The target was a bacterial UPF0175 family protein.

Target sequence: MTTVQIELPDEVVTLIGSEQKVREEAKEALVLNLVRKGAISRAKAAELLGMSLWDLPQLLARYEIPWFHYRKLDVEADLEMLRRRRG

Starting minibinder: MSERERKLQEIFEEALEAALEYLEGLIESGEADPEAPTFTDEESAEAQRVFEAAYQALLERYRRQ

Predicted starting complex, target first:
């Protein structure tokens, strides 16, 4: 786990609501940008954010990321993860 | 977590698996271009329909038990 310090304009913190909310939303935005870039799978994003795949579709919708526009490599990875949970 | 929530999460994951198996099947059948890194919009939309159908069928079966 790594902590990164950044300076933000006070107005950004006020518009988002609090420093705590800024920290949470920044982590979400960075991880979901990796999904948007195709750098990680959806299941990996859920792991990195500490959330279940159940919760991920609503988050993806807020960031306008289509749920089923998979890279072919990601299909195999996510299938393997799902099958291991049952097996 | 409640037993109901656990069951609903299992239903979601089962439906997701069905959609991903549909996509895997497109690769295996040769219908999906093996050199394209992503599925087309049409292939993706059909996977979403597979997910939704499986999810509703599993919910219906759960609610009847």
């Amino acid at each position: 786990m790594t902590t990164v310090q950044i300076e933000l304009p006070d107005e950004v913190v006020t518009l988002i609501g609090s420093e705590q909310k800024v920290r949470e939303e920044a982590k979400e935005a960075l991880v979901l940008n990796l999904v948007r870039k195709g750098a990680i799978s959806r299941a990996k994003a859920a792991e990195l954010l500490g959330m279940s795949l159940w919760d991920l579709p609503q988050l993806l919708a807020r960031y306008e990321i289509p749920w089923f526009h998979y890279r072919k490599l990601d299909v195999e990875a996510d299938l393997e993860m799902l099958r291991r949970r049952r097996g | 977590m409640s037993e109901r929530e656990r069951k609903l999460q299992e239903i979601f994951e089962e439906a997701l698996e069905a959609a991903l198996e549909y996509l895997e099947g497109l690769i295996e059948s040769g219908e999906a271009d093996p050199e394209a890194p992503t599925f087309t919009d049409e292939e993706s939309a059909e996977a979403q329909r597979v997910f939704e159908a499986a999810y509703q069928a599993l919910l219906e079966r759960y609610r009847r038990q």

All structures and effects described here came from computed predictions and their comparison, not from measurement.

## Step 1: L23M+S44E

L23M+S44E was predicted to be tolerated, leaving the starting design as the reference, the best so far. Binder Met23 kept the leucine's contact with target Val75 but exchanged Tyr70 for Phe68. Binder Glu44 hydrogen-bonded to target His69, whereas the serine had bonded to the Phe68 backbone. Nearby hydrogen bonds disappeared, suggesting an even trade.

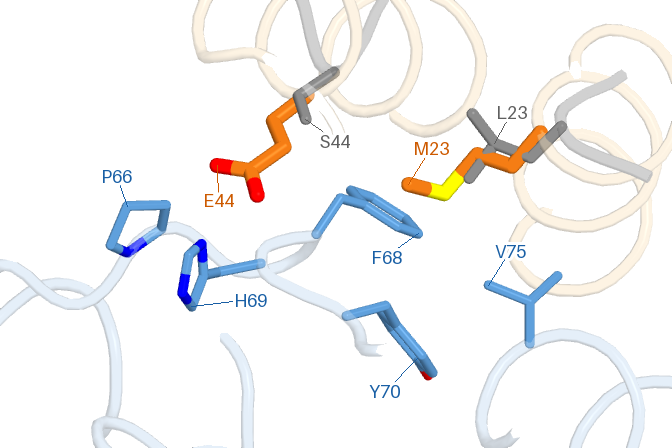
S44E and L23M near target Phe68, His69, Tyr70 and Val75, with old side chains gray, new ones orange and target residues blue. The close-ups each come from a single predicted structure, whose polar contacts are dashed; the text follows the consensus of the predictions, so the two can differ.

## Step 2: F12L+E21Y

F12L+E21Y scored below the reference and was dropped. Binder Phe12 had rested against target Leu53, Trp54 and Pro57, while binder Glu21 had formed a salt bridge with target Arg83. The variant could not be placed reliably, so reduced hydrophobic coverage and a missing charge are only possible causes.

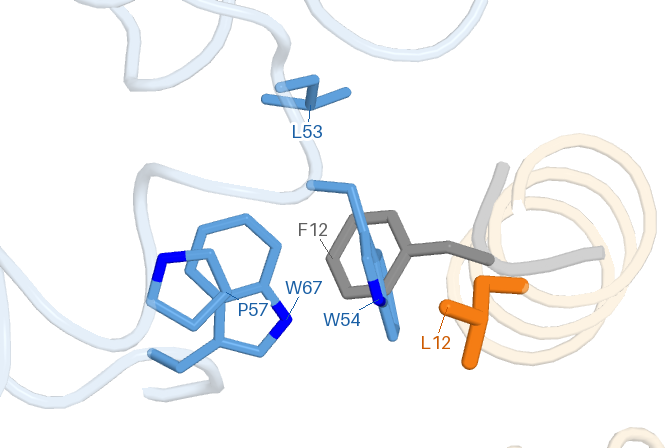
F12L beside target Leu53, Trp54, Pro57 and Trp67.

## Step 3: E14W+A36H

E14W+A36H made no appreciable predicted difference and was not kept. Binder Trp14, in the first helix, lay against target Arg86, which the glutamate had only grazed. In the binder's loop, His36 preserved the alanine's hydrogen bond to target Lys72, understandably for a bond made through the backbone.

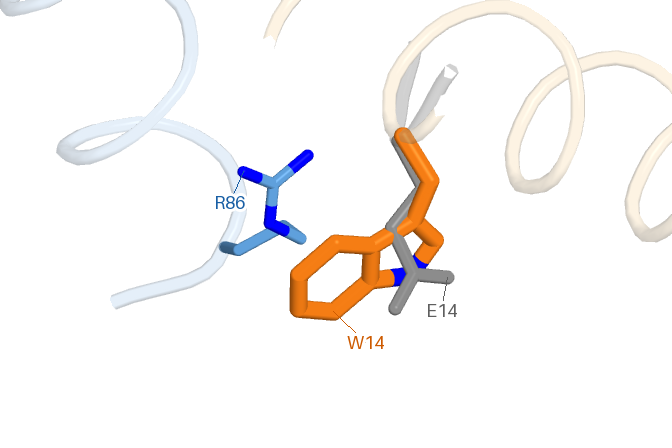
E14W next to target Arg86.

## Step 4: D33S+Q48E

D33S+Q48E scored level with the reference, which stayed in place. Binder Ser33 retained the loop's backbone hydrogen bond to target Lys72. In the second helix, binder Glu48 leaned on target Phe68 as the similarly shaped glutamine had. Neither contact appeared to require the original side chain.

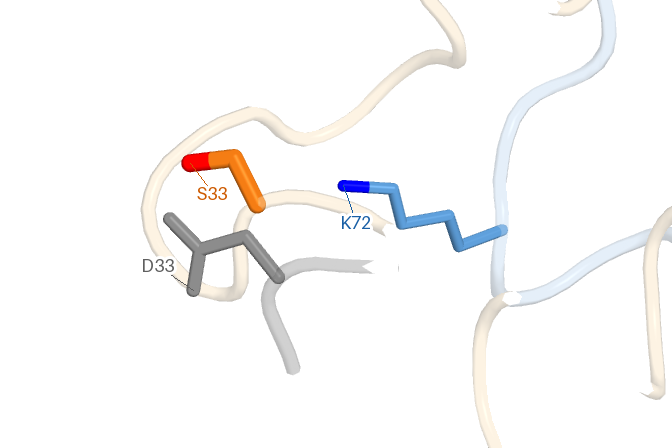
D33S alongside target Lys72.

## Step 5: T38S+S44Q

With T38S+S44Q the modelled interface improved, and this design became the reference. Binder Thr38 had rested on target Arg71; the serine instead hydrogen-bonded to the target's Tyr70 backbone and, through its own backbone, to Lys72. The longer binder Gln44 also reached the backbone of target Tyr70, where its predecessor had bonded to that of Phe68. Together, these bonds may have outweighed those lost from binder Phe39 and Asp41.

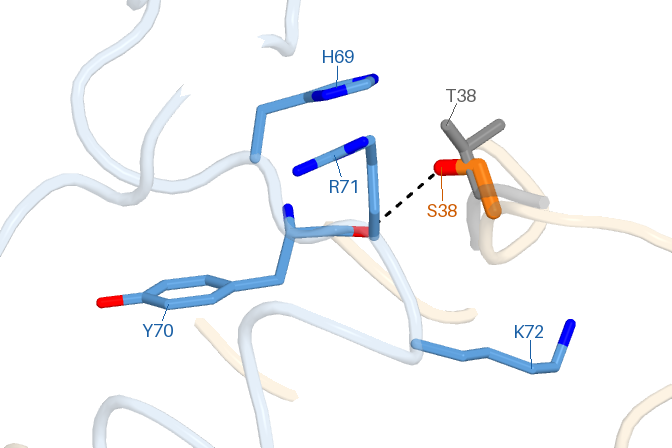
T38S with target His69, Tyr70, Arg71 and Lys72.

## Step 6: E17N+F51L

E17N+F51L brought a predicted loss and was discarded. Binder Glu17 had formed salt bridges with target Arg83 and Arg86, which a neutral asparagine cannot do. Binder Phe51 had only skimmed target Trp67 and Phe68. The lost charge is a plausible cause, but the variant's placement was uncertain and neither replacement was tested alone.

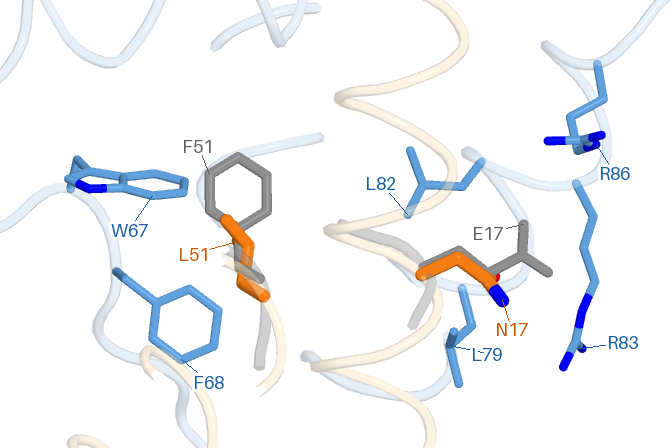
E17N and F51L with target Trp67, Phe68, Arg83 and Arg86.

## Step 7: D33S+P37E

By the model, D33S+P37E was about as likely to bind as the reference, so it was not adopted. Both binder loop positions kept their backbone hydrogen bonds to target Lys72. Such bonds can survive a very different side chain as long as the loop holds its shape.

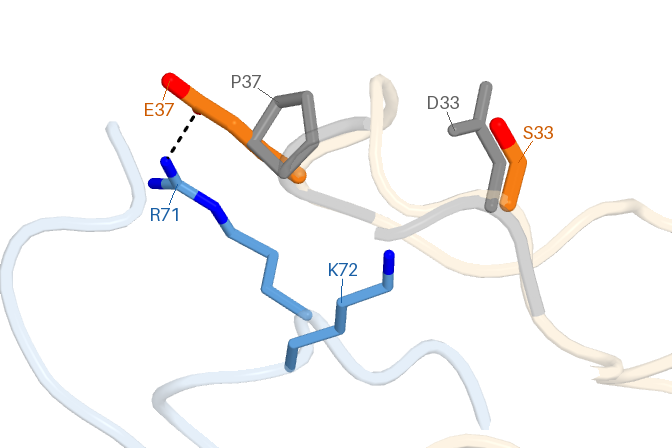
P37E and D33S near target Arg71 and Lys72.

## Step 8: Q9L+L20M

Q9L+L20M was predicted to be severely damaging and was set aside. Binder Gln9 had touched target Trp54, and binder Leu20 had nestled among target Tyr70, Val75, Asp78 and Leu79. Flexible methionine may fill that site less well than branched leucine, or position 9 may favor a polar tip. No dependable structure emerged to distinguish these ideas.

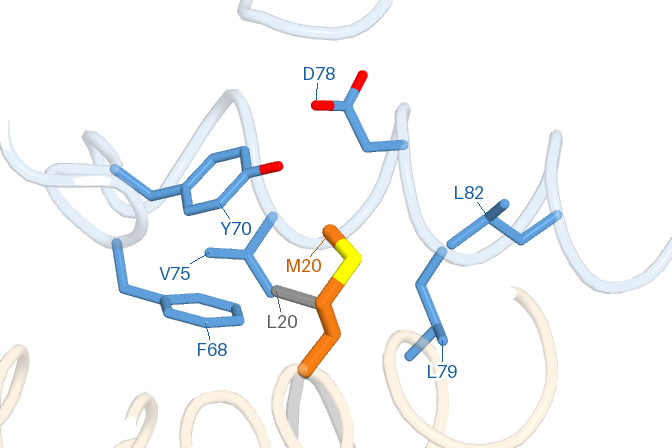
L20M among target Tyr70, Val75, Asp78 and Leu79.

## Step 9: L8F+E13K

L8F+E13K scored far below the reference and was rejected. Binder Leu8 had lain against target Trp54, and binder Glu13 had paired with target Arg85. Lysine would put like charges together, and phenylalanine might crowd the tryptophan, although the predicted arrangement was too uncertain to confirm either effect.

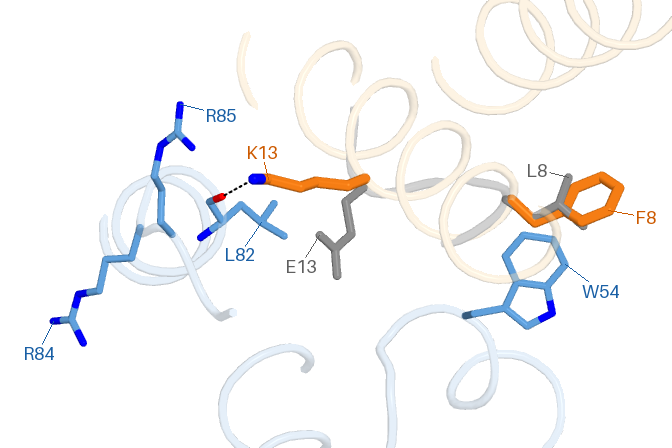
E13K and L8F with target Trp54, Leu82 and Arg85.

## Step 10: Q44N+Q48E

The predicted effect of Q44N+Q48E was neutral, and the reference stood. Although shorter than glutamine, binder Asn44 still hydrogen-bonded to the target's Tyr70 backbone, and binder Glu48 stayed against target Phe68. Binder Phe39 regained its backbone bond to target Tyr70 without evident benefit.

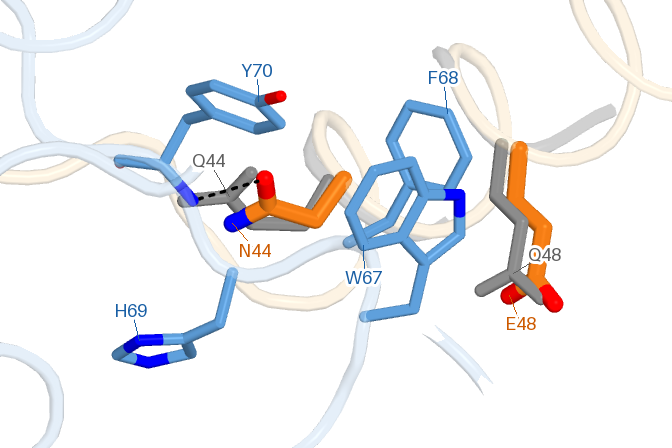
Q44N and Q48E beside target Trp67, Phe68, His69 and Tyr70.

## Step 11: Q9K+P34S

Q9K+P34S produced a predicted gain and was carried forward. Binder Lys9 lay on target Trp54 as the glutamine had, while binder Ser34 brushed target Lys72 from a loop position that had lacked steady contact. Lysine's long chain and positive tip can suit an aromatic ring. The benefit may also have been indirect, since binder Arg4 gained a salt bridge with target Asp55, and binder Glu5 a hydrogen bond to target Ser52.

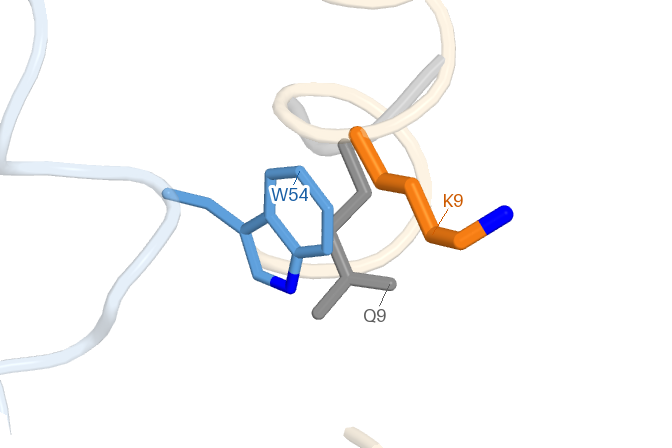
Q9K at target Trp54, with the old binder laid onto the new pose.

## Step 12: Q48P+F51M

The modelled interface deteriorated sharply with Q48P+F51M, which was dropped. In the reference, binder Gln48 had hydrogen-bonded to the backbone of target Trp67 and Phe68, and binder Phe51 had touched both residues. The replacements kept only the packing against target Phe68. Proline cannot donate such bonds and may also have distorted the second helix.

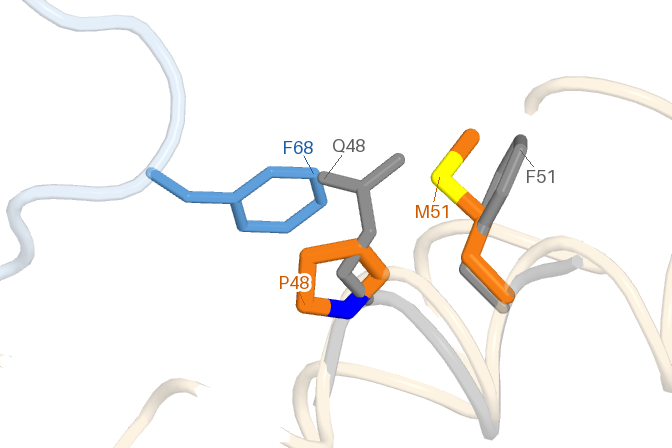
Q48P and F51M near target Phe68, with the old binder superimposed on the new pose.

## Step 13: P37E+Q44N

P37E+Q44N left the design less likely to bind, by the model, and was not retained. Binder Glu37 and Asn44 preserved the backbone-directed bonds to target Lys72 and Tyr70, so local contacts did not explain the result. Both replacements had been tolerated earlier in other pairs. Here, binder Arg4 and Glu5 parted from target Asp55 and Ser52, which may have mattered.

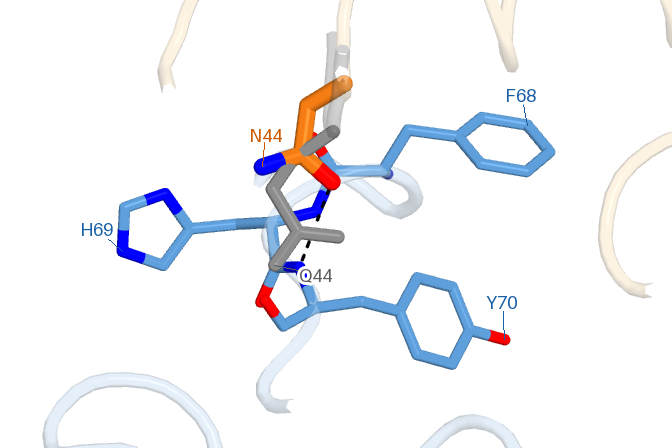
Q44N next to target Phe68, His69 and Tyr70.

## Step 14: E17W+A47I

A large predicted loss followed E17W+A47I, and the reference was unchanged. Binder Glu17 had paired with target Arg86, and binder Ala47 had sat against target Phe68. Removing the charge or crowding the ring could each have hurt, but the model found no trustworthy placement for this variant.

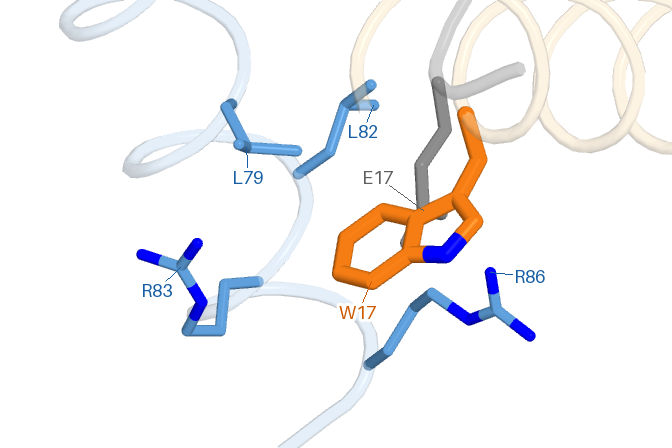
E17W with target Leu79, Leu82, Arg83 and Arg86.

## Step 15: S34P+Q48K

S34P+Q48K was predicted to be advantageous and became the reference. The binder's restored Pro34 made no steady contact, and its Lys48 stayed on target Phe68 without the glutamine's hydrogen bonds, so neither site explained the gain. The first helix may have settled more favorably: binder Glu5, Lys9 and Phe12 gained contacts with target Trp54, Ser52 and Leu53, respectively, although the polar links gained in step 11 disappeared.

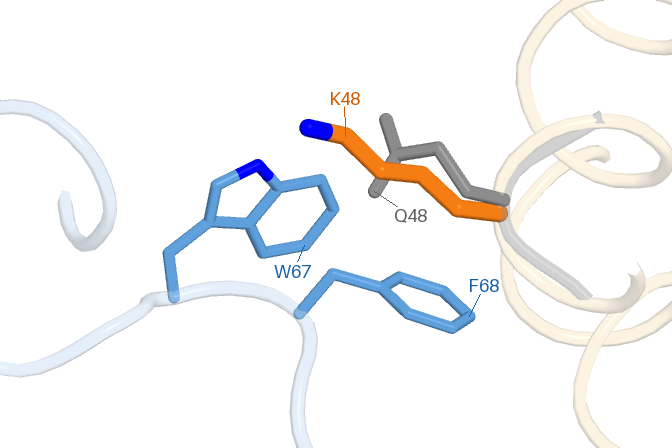
Q48K beside target Trp67 and Phe68, with the old binder overlaid on the new pose.

## Step 16: K9L+A47V

K9L+A47V made binding much less likely, by the model, and was discarded. Binder Leu9 still touched target Ser52 and Trp54, but without a positive charge. Binder Val47 hardly reached target Phe68, and binder Ala19 lost that contact. Valine, like the isoleucine of step 14, branches close to the backbone and may fit this helical position poorly.

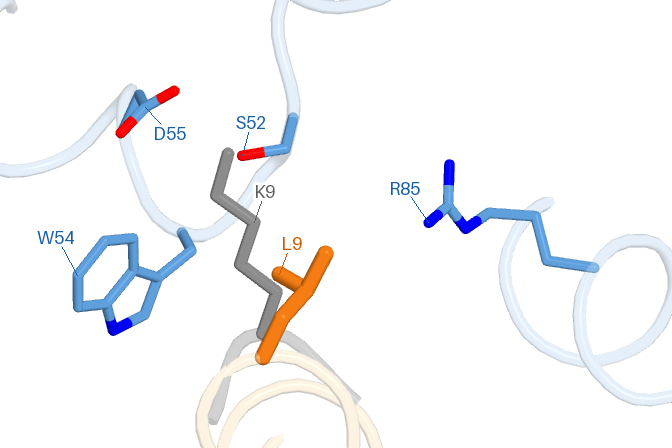
K9L near target Ser52, Trp54, Asp55 and Arg85.

## Step 17: L23M+P37E

L23M+P37E scored above the reference and took its place. Binder Met23 added target Phe68 to the leucine's contacts with Tyr70 and Val75, while binder Glu37 maintained the backbone bond to target Lys72. In step 1, methionine had given up target Tyr70, so broader packing may have helped here. Neither replacement had brought a gain in earlier pairs, suggesting that context mattered.

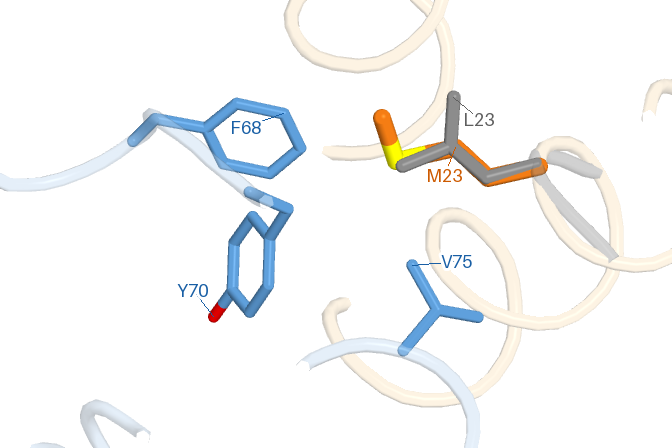
L23M among target Phe68, Tyr70 and Val75.

## Step 18: K9Q+L16F

K9Q+L16F was predicted to be highly damaging and was rejected. Binder Gln9 kept target Trp54 but lost Ser52. Binder Phe16 reached target Leu53 and Trp67 as well as the leucine's partners, yet binder Phe51 came away from target Phe68. The larger ring may have disturbed neighboring packing; touching more of the target need not mean fitting it better.

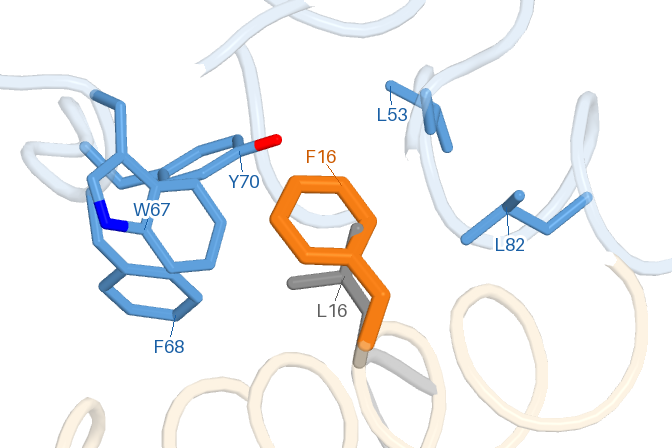
L16F with target Leu53, Trp67, Phe68, Tyr70 and Leu82.

## Step 19: E17D+I27L

With E17D+I27L the modelled interface deteriorated greatly, and the pair was not kept. Binder Asp17 held the salt bridge to target Arg86 but lost the one to Arg83, while binder Leu27 touched target Lys72 as the isoleucine had. Aspartate's shorter reach is the more visible explanation, though the altered shape at position 27 could have contributed.

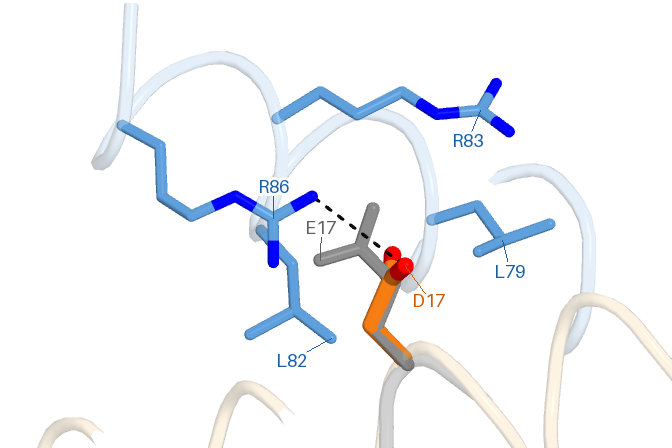
E17D near target Leu79, Leu82, Arg83 and Arg86.

## The final design

The best design came from step 17. It carried Q9K+L23M+P37E+T38S+S44Q+Q48K, scored far above the start and had a confidently predicted interface.

Final sequence: MSERERKLKEIFEEALEAALEYMEGLIESGEADPEAESFTDEEQAEAKRVFEAAYQALLERYRRQ

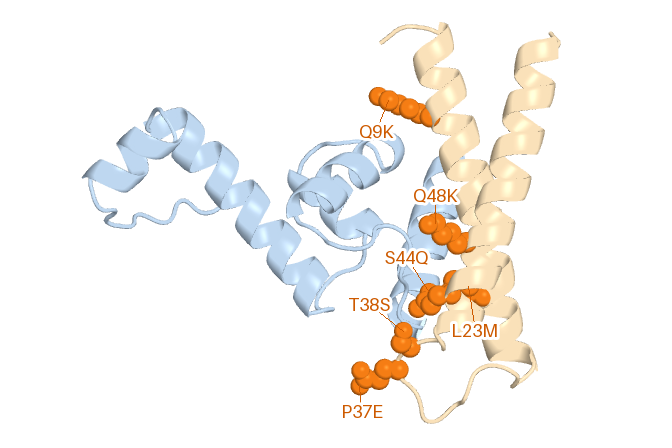
The final complex, with the target pale blue, the binder pale orange and side chains that differ from the start as orange spheres.

## What the predictions favor

Because replacements came in pairs, preferences at single positions remain inferences. The predictions favor a hydrophobic face on the binder's first helix: Leu8 and Phe12 at target Trp54, and binder Leu16, Ala19, Leu20 and Met23 across target Phe68, Tyr70, Val75 and Leu82. Beside that face, they favor lysine at binder position 9 and glutamates at 13, 17, 21 and 24, long enough to reach target Arg83, Arg85 and Arg86.

The binder's loop held target Lys72 largely through its backbone, allowing varied side chains at 33, 36 and 37, while binder Phe39 supplied aromatic packing. Polar side chains at binder positions 38 and 44 suited the target's Tyr70 backbone. In the second helix, the binder's small Ala47, long Lys48 and aromatic Phe51 gathered around target Phe68.

On the binder, the predictions argue against removing or reversing the acidic charges at 13, 17 and 21, shortening Glu17, reshaping the hydrophobic residues at 8, 12, 16, 20 and 51, and placing leucine at 9, a branched side chain at 47 or proline at 48.